The target is a hemerythrin-like domain-containing protein from Cohnella.

Target sequence: MVKLHVAINSIEPNEEMREWLLESSVARARQEHEALKEELRSIYDQACNVRNDREEKRLNREIRQLHDCVKLFMKHWAAHTKWEDSELYPQAATYLGAEPDLFMLMEQEYELADQYLRTFMRTLEKAEYPIGREEACKMTAYLIQAYAVLNNRFREEDEIMMDLTDRSNAYGF

Starting minibinder: SADALSRRIAVLRFLIRILYRHLDNNDELIAELRRDDGDGEFTQEYIDRLRAQNDRAEELIDAFRDAASFVRYLRRSQ

Computed backbone of the complex, before any changes:
Amino acid sequence: MVKLHVAINSIEPNEEMREWLLESSVARARQEHEALKEELRSIYDQACNVRNDREEKRLNREIRQLHDCVKLFMKHWAAHTKWEDSELYPQAATYLGAEPDLFMLMEQEYELADQYLRTFMRTLEKAEYPIGREEACKMTAYLIQAYAVLNNRFREEDEIMMDLTDRSNAYGF
Amino acid sequence: SADALSRRIAVLRFLIRILYRHLDNNDELIAELRRDDGDGEFTQEYIDRLRAQNDRAEELIDAFRDAASFVRYLRRSQ
Repeated sequence: MVKLHVAINSIEPNEEMREWLLESSVARARQEHEALKEELRSIYDQACNVRNDREEKRLNREIRQLHDCVKLFMKHWAAHTKWEDSELYPQAATYLGAEPDLFMLMEQEYELADQYLRTFMRTLEKAEYPIGREEACKMTAYLIQAYAVLNNRFREEDEIMMDLTDRSNAYGF
Repeated sequence: SADALSRRIAVLRFLIRILYRHLDNNDELIAELRRDDGDGEFTQEYIDRLRAQNDRAEELIDAFRDAASFVRYLRRSQ
């Protein structure tokens, strides 16, 4: 009964409420992108350390730590993407009058970055310890590529969403 | 109404600007990938995908420009 009453009261949100919800979602997306970019930068720095490390014991300790960081990042990123698909993008599409092709174009790049991260994870799972420098350099190259893609795409999306909700935007909507 | 058509034009212009930004970002990323890569195999496949995305973005820009022209025509007809 309470749920039905609440649903009835929110059947017809006005344009002001939809705009407020979008602004709130954009703020959340920026905050989560900041956290994800920090994780991604840490992964990048660790990948560079692994590629430059000449001591086998330290290299193998570093790559195991890197594996844990990548696994955690992929979990956080997957949760973030799920929220974007279910909340942020539908709210933006409603606000823009249903122009979904733009968001589909942006999402294709995320699929490639996911492939790079998964290739790193699979390659490491098959590797026999201790891992040599040549193999470690090949594995971490996937992470360098994923960093380039994702860092650029998070920045681009943030810029788009900020422009969308900027009340002083040049487009007047 | 005229206000609704004006908003539609404004939205289309915003979408076109976003697509031009996307094109520029992809070109910048391609340049960065070429500087950074000693192994050409994975990098070239990704560059080819970015170029294909730019081709699709250009098609969308053309479509949005045509749509904006039509909406302007409708607005003048009111």

All structures here are computed, as is every verdict on whether an edit strengthens, weakens or maintains binding.

## Mutant 1

Problem: What follows from changing the starting binder's Arg8 to Lys (helix 1) and Gln53 to Glu (helix 2)?

Solution: The modelled interface deteriorates. Arg8 only brushed the target, and lysine makes no lasting contact. Gln53 hydrogen-bonded to target Glu109. Glutamate gains a salt bridge to target Arg153 but puts like charge beside Glu109, a plausible cost. The starting design remains the current lead.

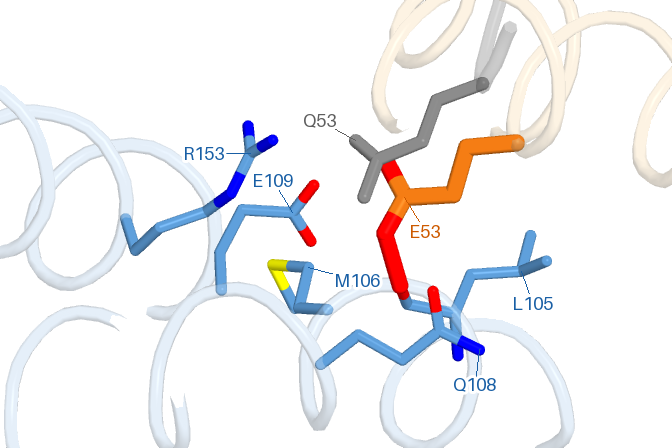
Gln53 to Glu near target Leu105, Glu109 and Arg153, with the old side chain gray, the new orange and target residues blue. These views use one predicted model apiece and draw its polar contacts as dashes; the text counts only contacts that most of the models share.

## Mutant 2

Problem: How does helix 1 take Arg13 to Tyr, Phe14 to His and Leu15 to Met?

Solution: A large loss is predicted, with no reliable placement of the binder. Arg13 lay against target Tyr171, Leu15 against Leu102, and Phe14 among target Leu96, Asp163, Leu164, Tyr171 and Phe173. Polar histidine may suit that mostly hydrophobic pocket poorly, though no edit is isolated.

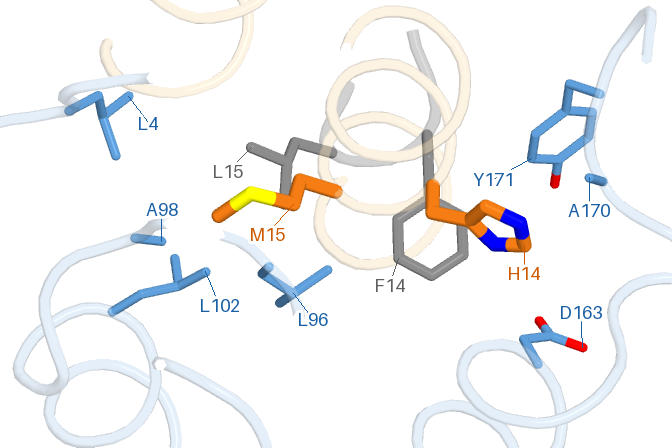
Phe14 to His and Leu15 to Met near target Leu96, Leu102 and Tyr171.

## Mutant 3

Problem: What do Arg7 to Glu and Asn25 to Arg do in helix 1?

Solution: They are expected to reduce affinity. Arg7 hydrogen-bonded to the backbone of target Tyr95, and Asn25 to target Glu156. Glutamate cannot donate the first bond, but the mutant's position is too uncertain to trace new contacts.

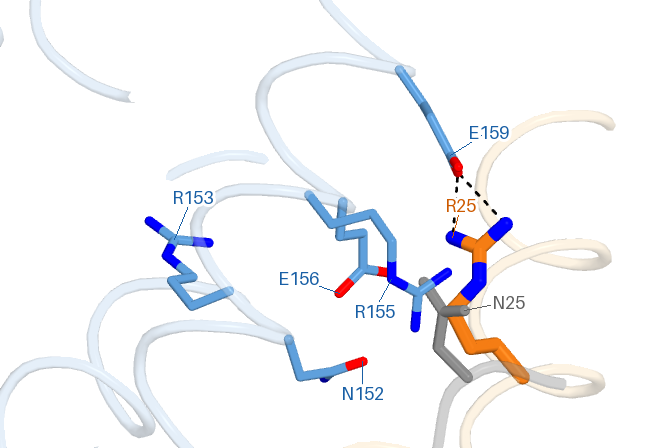
Asn25 to Arg near target Arg153, Arg155 and Glu156.

## Mutant 4

Problem: What comes of Ala10 to Leu and Arg21 to Met, both in helix 1?

Solution: The pair is predicted to be very damaging, and no dependable complex emerges. Methionine cannot keep Arg21's salt bridge to target Asp163, while leucine may crowd target Tyr171, which Ala10 touched.

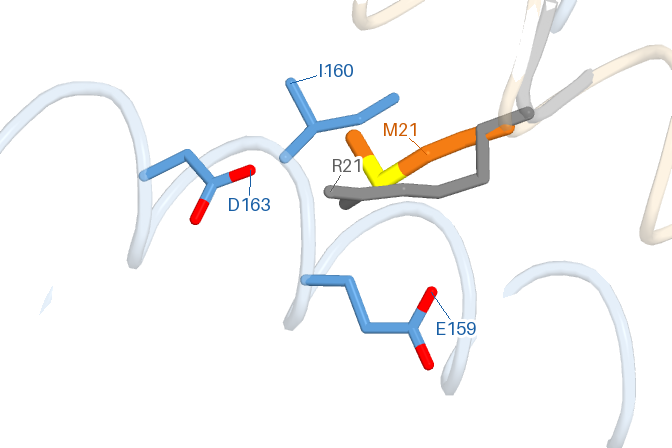
Arg21 to Met near target Glu159, Ile160 and Asp163.

## Mutant 5

Problem: How do Arg17 to Tyr and Leu29 to Glu fare in helix 1?

Solution: The modelled interface deteriorates sharply, leaving the binding mode unresolved. Arg17 formed a salt bridge with target Asp163 and a hydrogen bond with Tyr171; Leu29 grazed target Ala148 and Asn152. Removing positive charge and adding negative charge probably both suit this acidic target poorly.

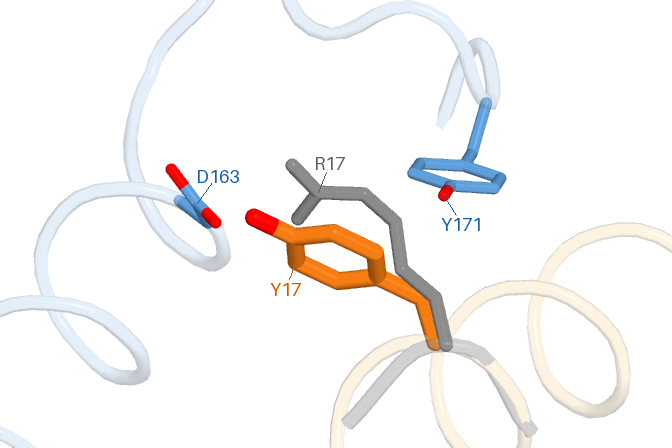
Arg17 to Tyr near target Asp163 and Tyr171, with the mutant laid onto the earlier design's pose.

## Mutant 6

Problem: What happens with Gly40 to Asp in the loop and Phe42 to Met in helix 2?

Solution: There is a predicted gain. Phe42 met only target Tyr142, whereas flexible methionine also reaches Tyr116, Ala141 and Gln145. That broader fit is the likelier cause, although Asp40, which like glycine has no lasting target contact, could influence the loop. This mutant becomes the current lead.

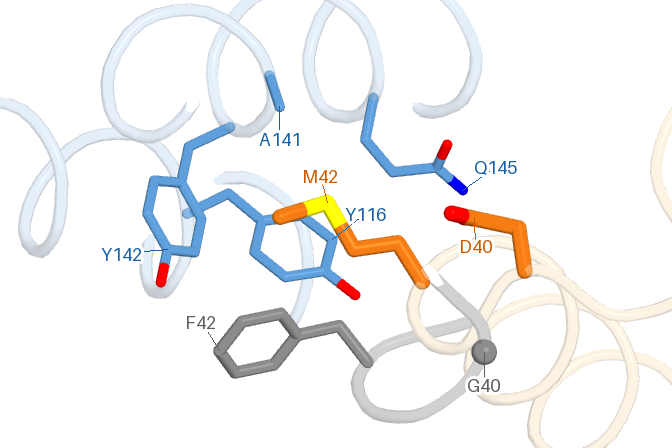
Phe42 to Met and Gly40 to Asp, with target Tyr116, Ala141, Tyr142 and Gln145.

## Mutant 7

Problem: What is the effect of Phe14 to Met (helix 1) with Tyr46 to Val (helix 2)?

Solution: Affinity is expected to fall steeply, and the binder cannot be placed with confidence. Methionine lacks the flat ring that sat by target Tyr171 and Phe173, and valine is shorter than the tyrosine that reached target Val149. Either could cost packing.

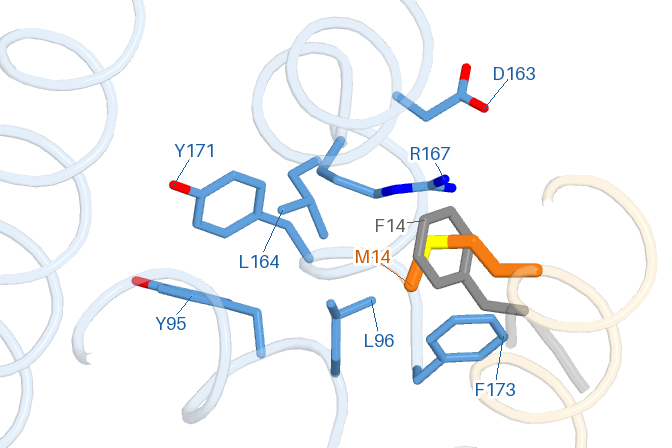
Phe14 to Met near target Leu96, Leu164, Tyr171 and Phe173.

## Mutant 8

Problem: How does the current lead respond to Arg21 to Tyr (helix 1) and Leu60 to Val (helix 2)?

Solution: The predicted loss is large. Tyrosine gives up the salt bridge to target Asp163 and only skims the surface. Valine loses leucine's contacts with target Asp101 and Leu105, and binder Ile18 parts from target Leu102. Both mutants lacking Arg21 fare badly, suggesting its charge matters, though each has another edit.

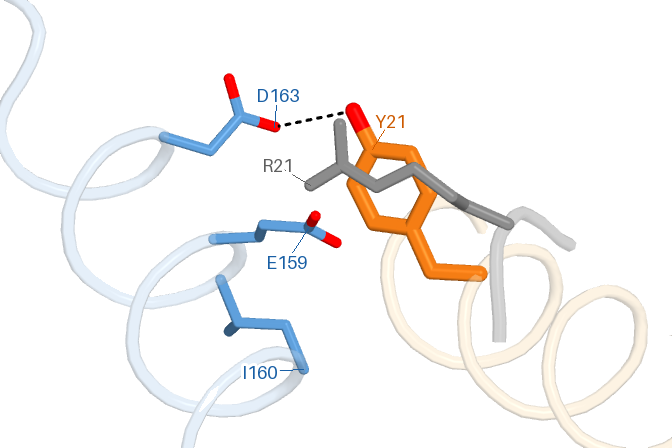
Arg21 to Tyr near target Glu159, Ile160 and Asp163.

## Mutant 9

Problem: What results from Phe14 to Trp, Asn26 to Lys and Asp36 to Asn along helix 1?

Solution: The modelled interface improves. Tryptophan occupies the same pocket, adds target Ile160 and hydrogen-bonds to Asp163, presumably through its ring NH. Asp36 had no stable partner, but neutral asparagine lies against target Ile144 and hydrogen-bonds to Gln145. Asn26 grazed target Glu156; lysine makes no lasting contact. The credit cannot be divided, and all three edits enter the current lead.

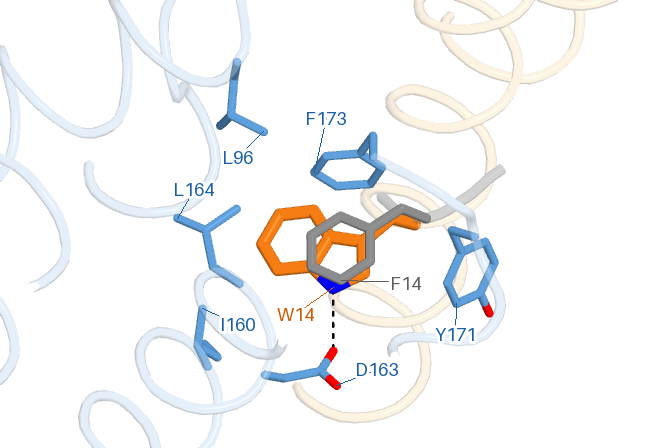
Phe14 to Trp among target Leu96, Ile160, Asp163, Leu164, Tyr171 and Phe173.

## Mutant 10

Problem: Where do Leu19 to Gly and Asn36 to Asp, in helix 1, leave the design?

Solution: They are predicted to be severely damaging, despite a new salt bridge from binder Lys26 to target Glu109. Aspartate lacks asparagine's hydrogen-bond donor and loses target Ile144 and Gln145. Glycine keeps little of leucine's contact with target Leu102 and may destabilize the helix.

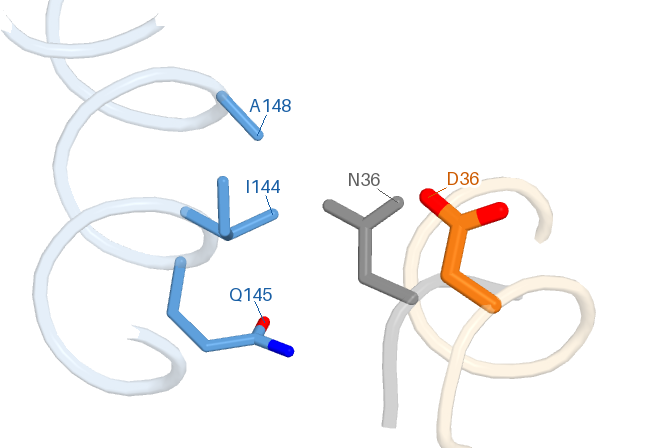
Asn36 to Asp near target Ile144, Gln145 and Ala148.

## Mutant 11

Problem: What about Leu12 to Asp, Leu29 to Phe and Glu32 to Asp in helix 1?

Solution: A heavy loss is predicted, without a trustworthy binding geometry. Leu29 nestled against target Ala148, Val149 and Asn152, where phenylalanine may be too bulky, and Glu32 touched Ala148. Leu12 had no regular target contact, but the two aspartates could weaken the helix.

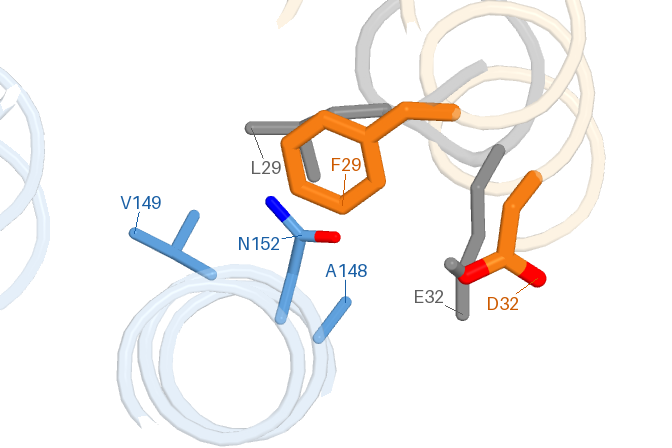
Leu29 to Phe and Glu32 to Asp near target Ala148, Val149 and Asn152.

## Mutant 12

Problem: How does helix 2 take Tyr46 to Val and Arg49 to Gln?

Solution: These edits are expected to enhance affinity. Valine keeps tyrosine's contacts with target Leu112 and Tyr116, and glutamine trades arginine's hydrogen bond to target Gln115 for contact with Leu112. Binder Lys26 gains a salt bridge to target Glu109, so smaller side chains may let the binder settle differently. The mutant becomes the current lead. In hindsight, Met14 is the likelier problem in mutant 7, though the backgrounds differ.

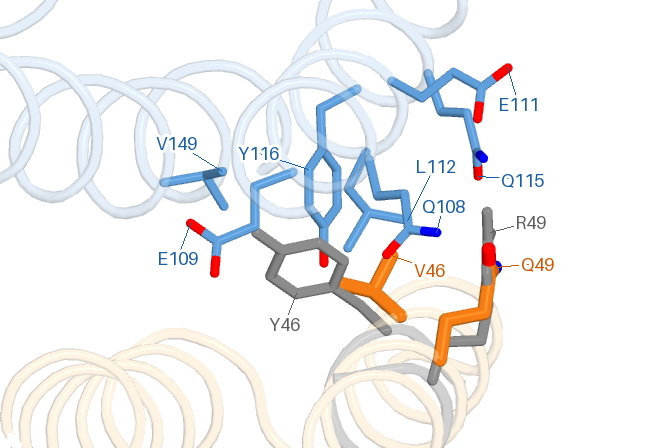
Tyr46 to Val and Arg49 to Gln near target Leu112, Gln115 and Tyr116.

## Mutant 13

Problem: What do Arg7 to Ser and Leu33 to Gln bring to helix 1?

Solution: The modelled interface deteriorates markedly. Serine loses the bond to target Tyr95's backbone. Gln33 adds hydrogen bonds to target Tyr116 and Gln145 but gives up leucine's contact with Val149, and binder Thr43 loses its bond to Tyr116. The new polar contacts apparently fail to compensate.

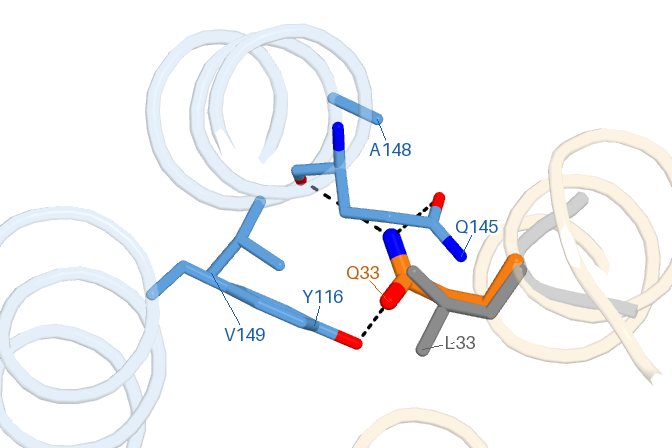
Leu33 to Gln near target Tyr116, Gln145 and Val149.

## Mutant 14

Problem: What follows from Glu32 to Trp (helix 1) with Gln53 to Val and Arg56 to Tyr (helix 2)?

Solution: The outcome is a predicted loss. Trp32 extends from target Ala148 to Ile144 and Gln145, Val53 keeps target Gln108 and adds Leu105, and Tyr56 meets Leu105 more fully than arginine did. However, binder Leu33 and Asn36 lose their hydrogen bonds to target Gln145, perhaps displaced by tryptophan.

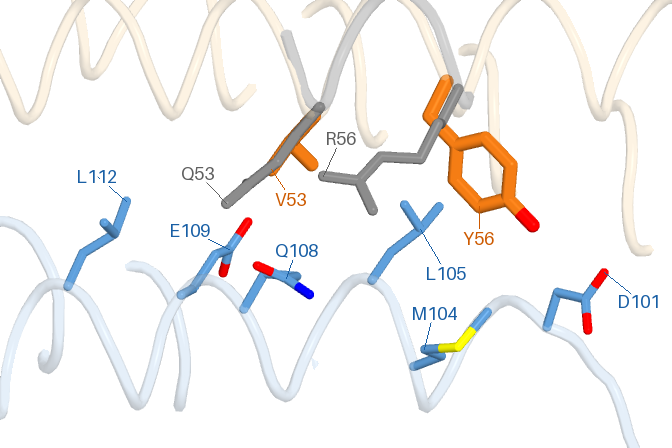
Gln53 to Val and Arg56 to Tyr near target Leu105 and Gln108.

## Mutant 15

Problem: How do Leu15 to Tyr, Ile18 to Tyr and Asn36 to His fare in helix 1?

Solution: They are expected to reduce affinity greatly. Both tyrosines extend their predecessors' contacts around target Leu102, adding hydrogen bonds to target Leu96's backbone and Glu156. Yet histidine loses target Gln145, binder Arg7 loses target Tyr95, and binder Trp14 loses target Leu164. The added bulk may shift the helix.

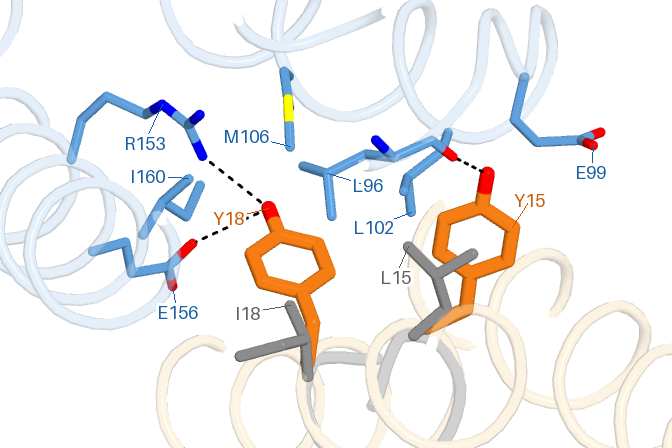
Ile18 to Tyr and Leu15 to Tyr near target Leu96, Leu102, Glu156 and Ile160.

## What the predictions favor

The best design is mutant 12, which also carries the edits of mutants 6 and 9 and is predicted to bind far better than the start.

Final sequence: SADALSRRIAVLRWLIRILYRHLDNKDELIAELRRNDGDDEMTQEVIDQLRAQNDRAEELIDAFRDAASFVRYLRRSQ

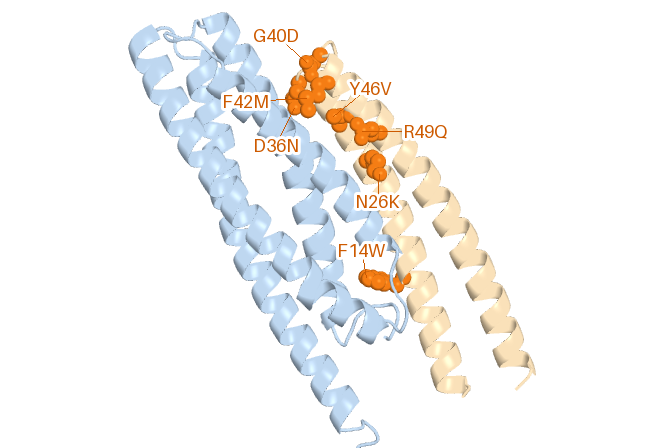
The final complex, with the target pale blue, the binder pale orange and side chains that differ from the start as orange spheres.

Because edits came in groups, preferences at single positions are inferences. On helix 1, the predictions favor a large aromatic at 14, preferably tryptophan, in the pocket of target Leu96, Leu164, Tyr171 and Phe173. Aliphatic Ile18 suits target Leu102 and Ile160, as Leu29 and Leu33 suit target Val149.

Polar contacts call for Arg7 at target Tyr95's backbone, Arg17 beside Tyr171, Arg21 by Glu159 and Asp163, and Lys26 opposite Glu109. Binder His22 and Asn25 bond to target Glu156, and neutral Asn36 to Gln145. On helix 2, the favored residues are Met42, Val46 and Gln49 around target Leu112, Tyr116 and Tyr142, with Leu60 against target Leu105.

The predictions argue against acidic residues near target Glu109, removing the arginines at 7, 17 and 21, placing glycine within helix 1, and adding bulk that gains contacts at the expense of existing hydrogen bonds.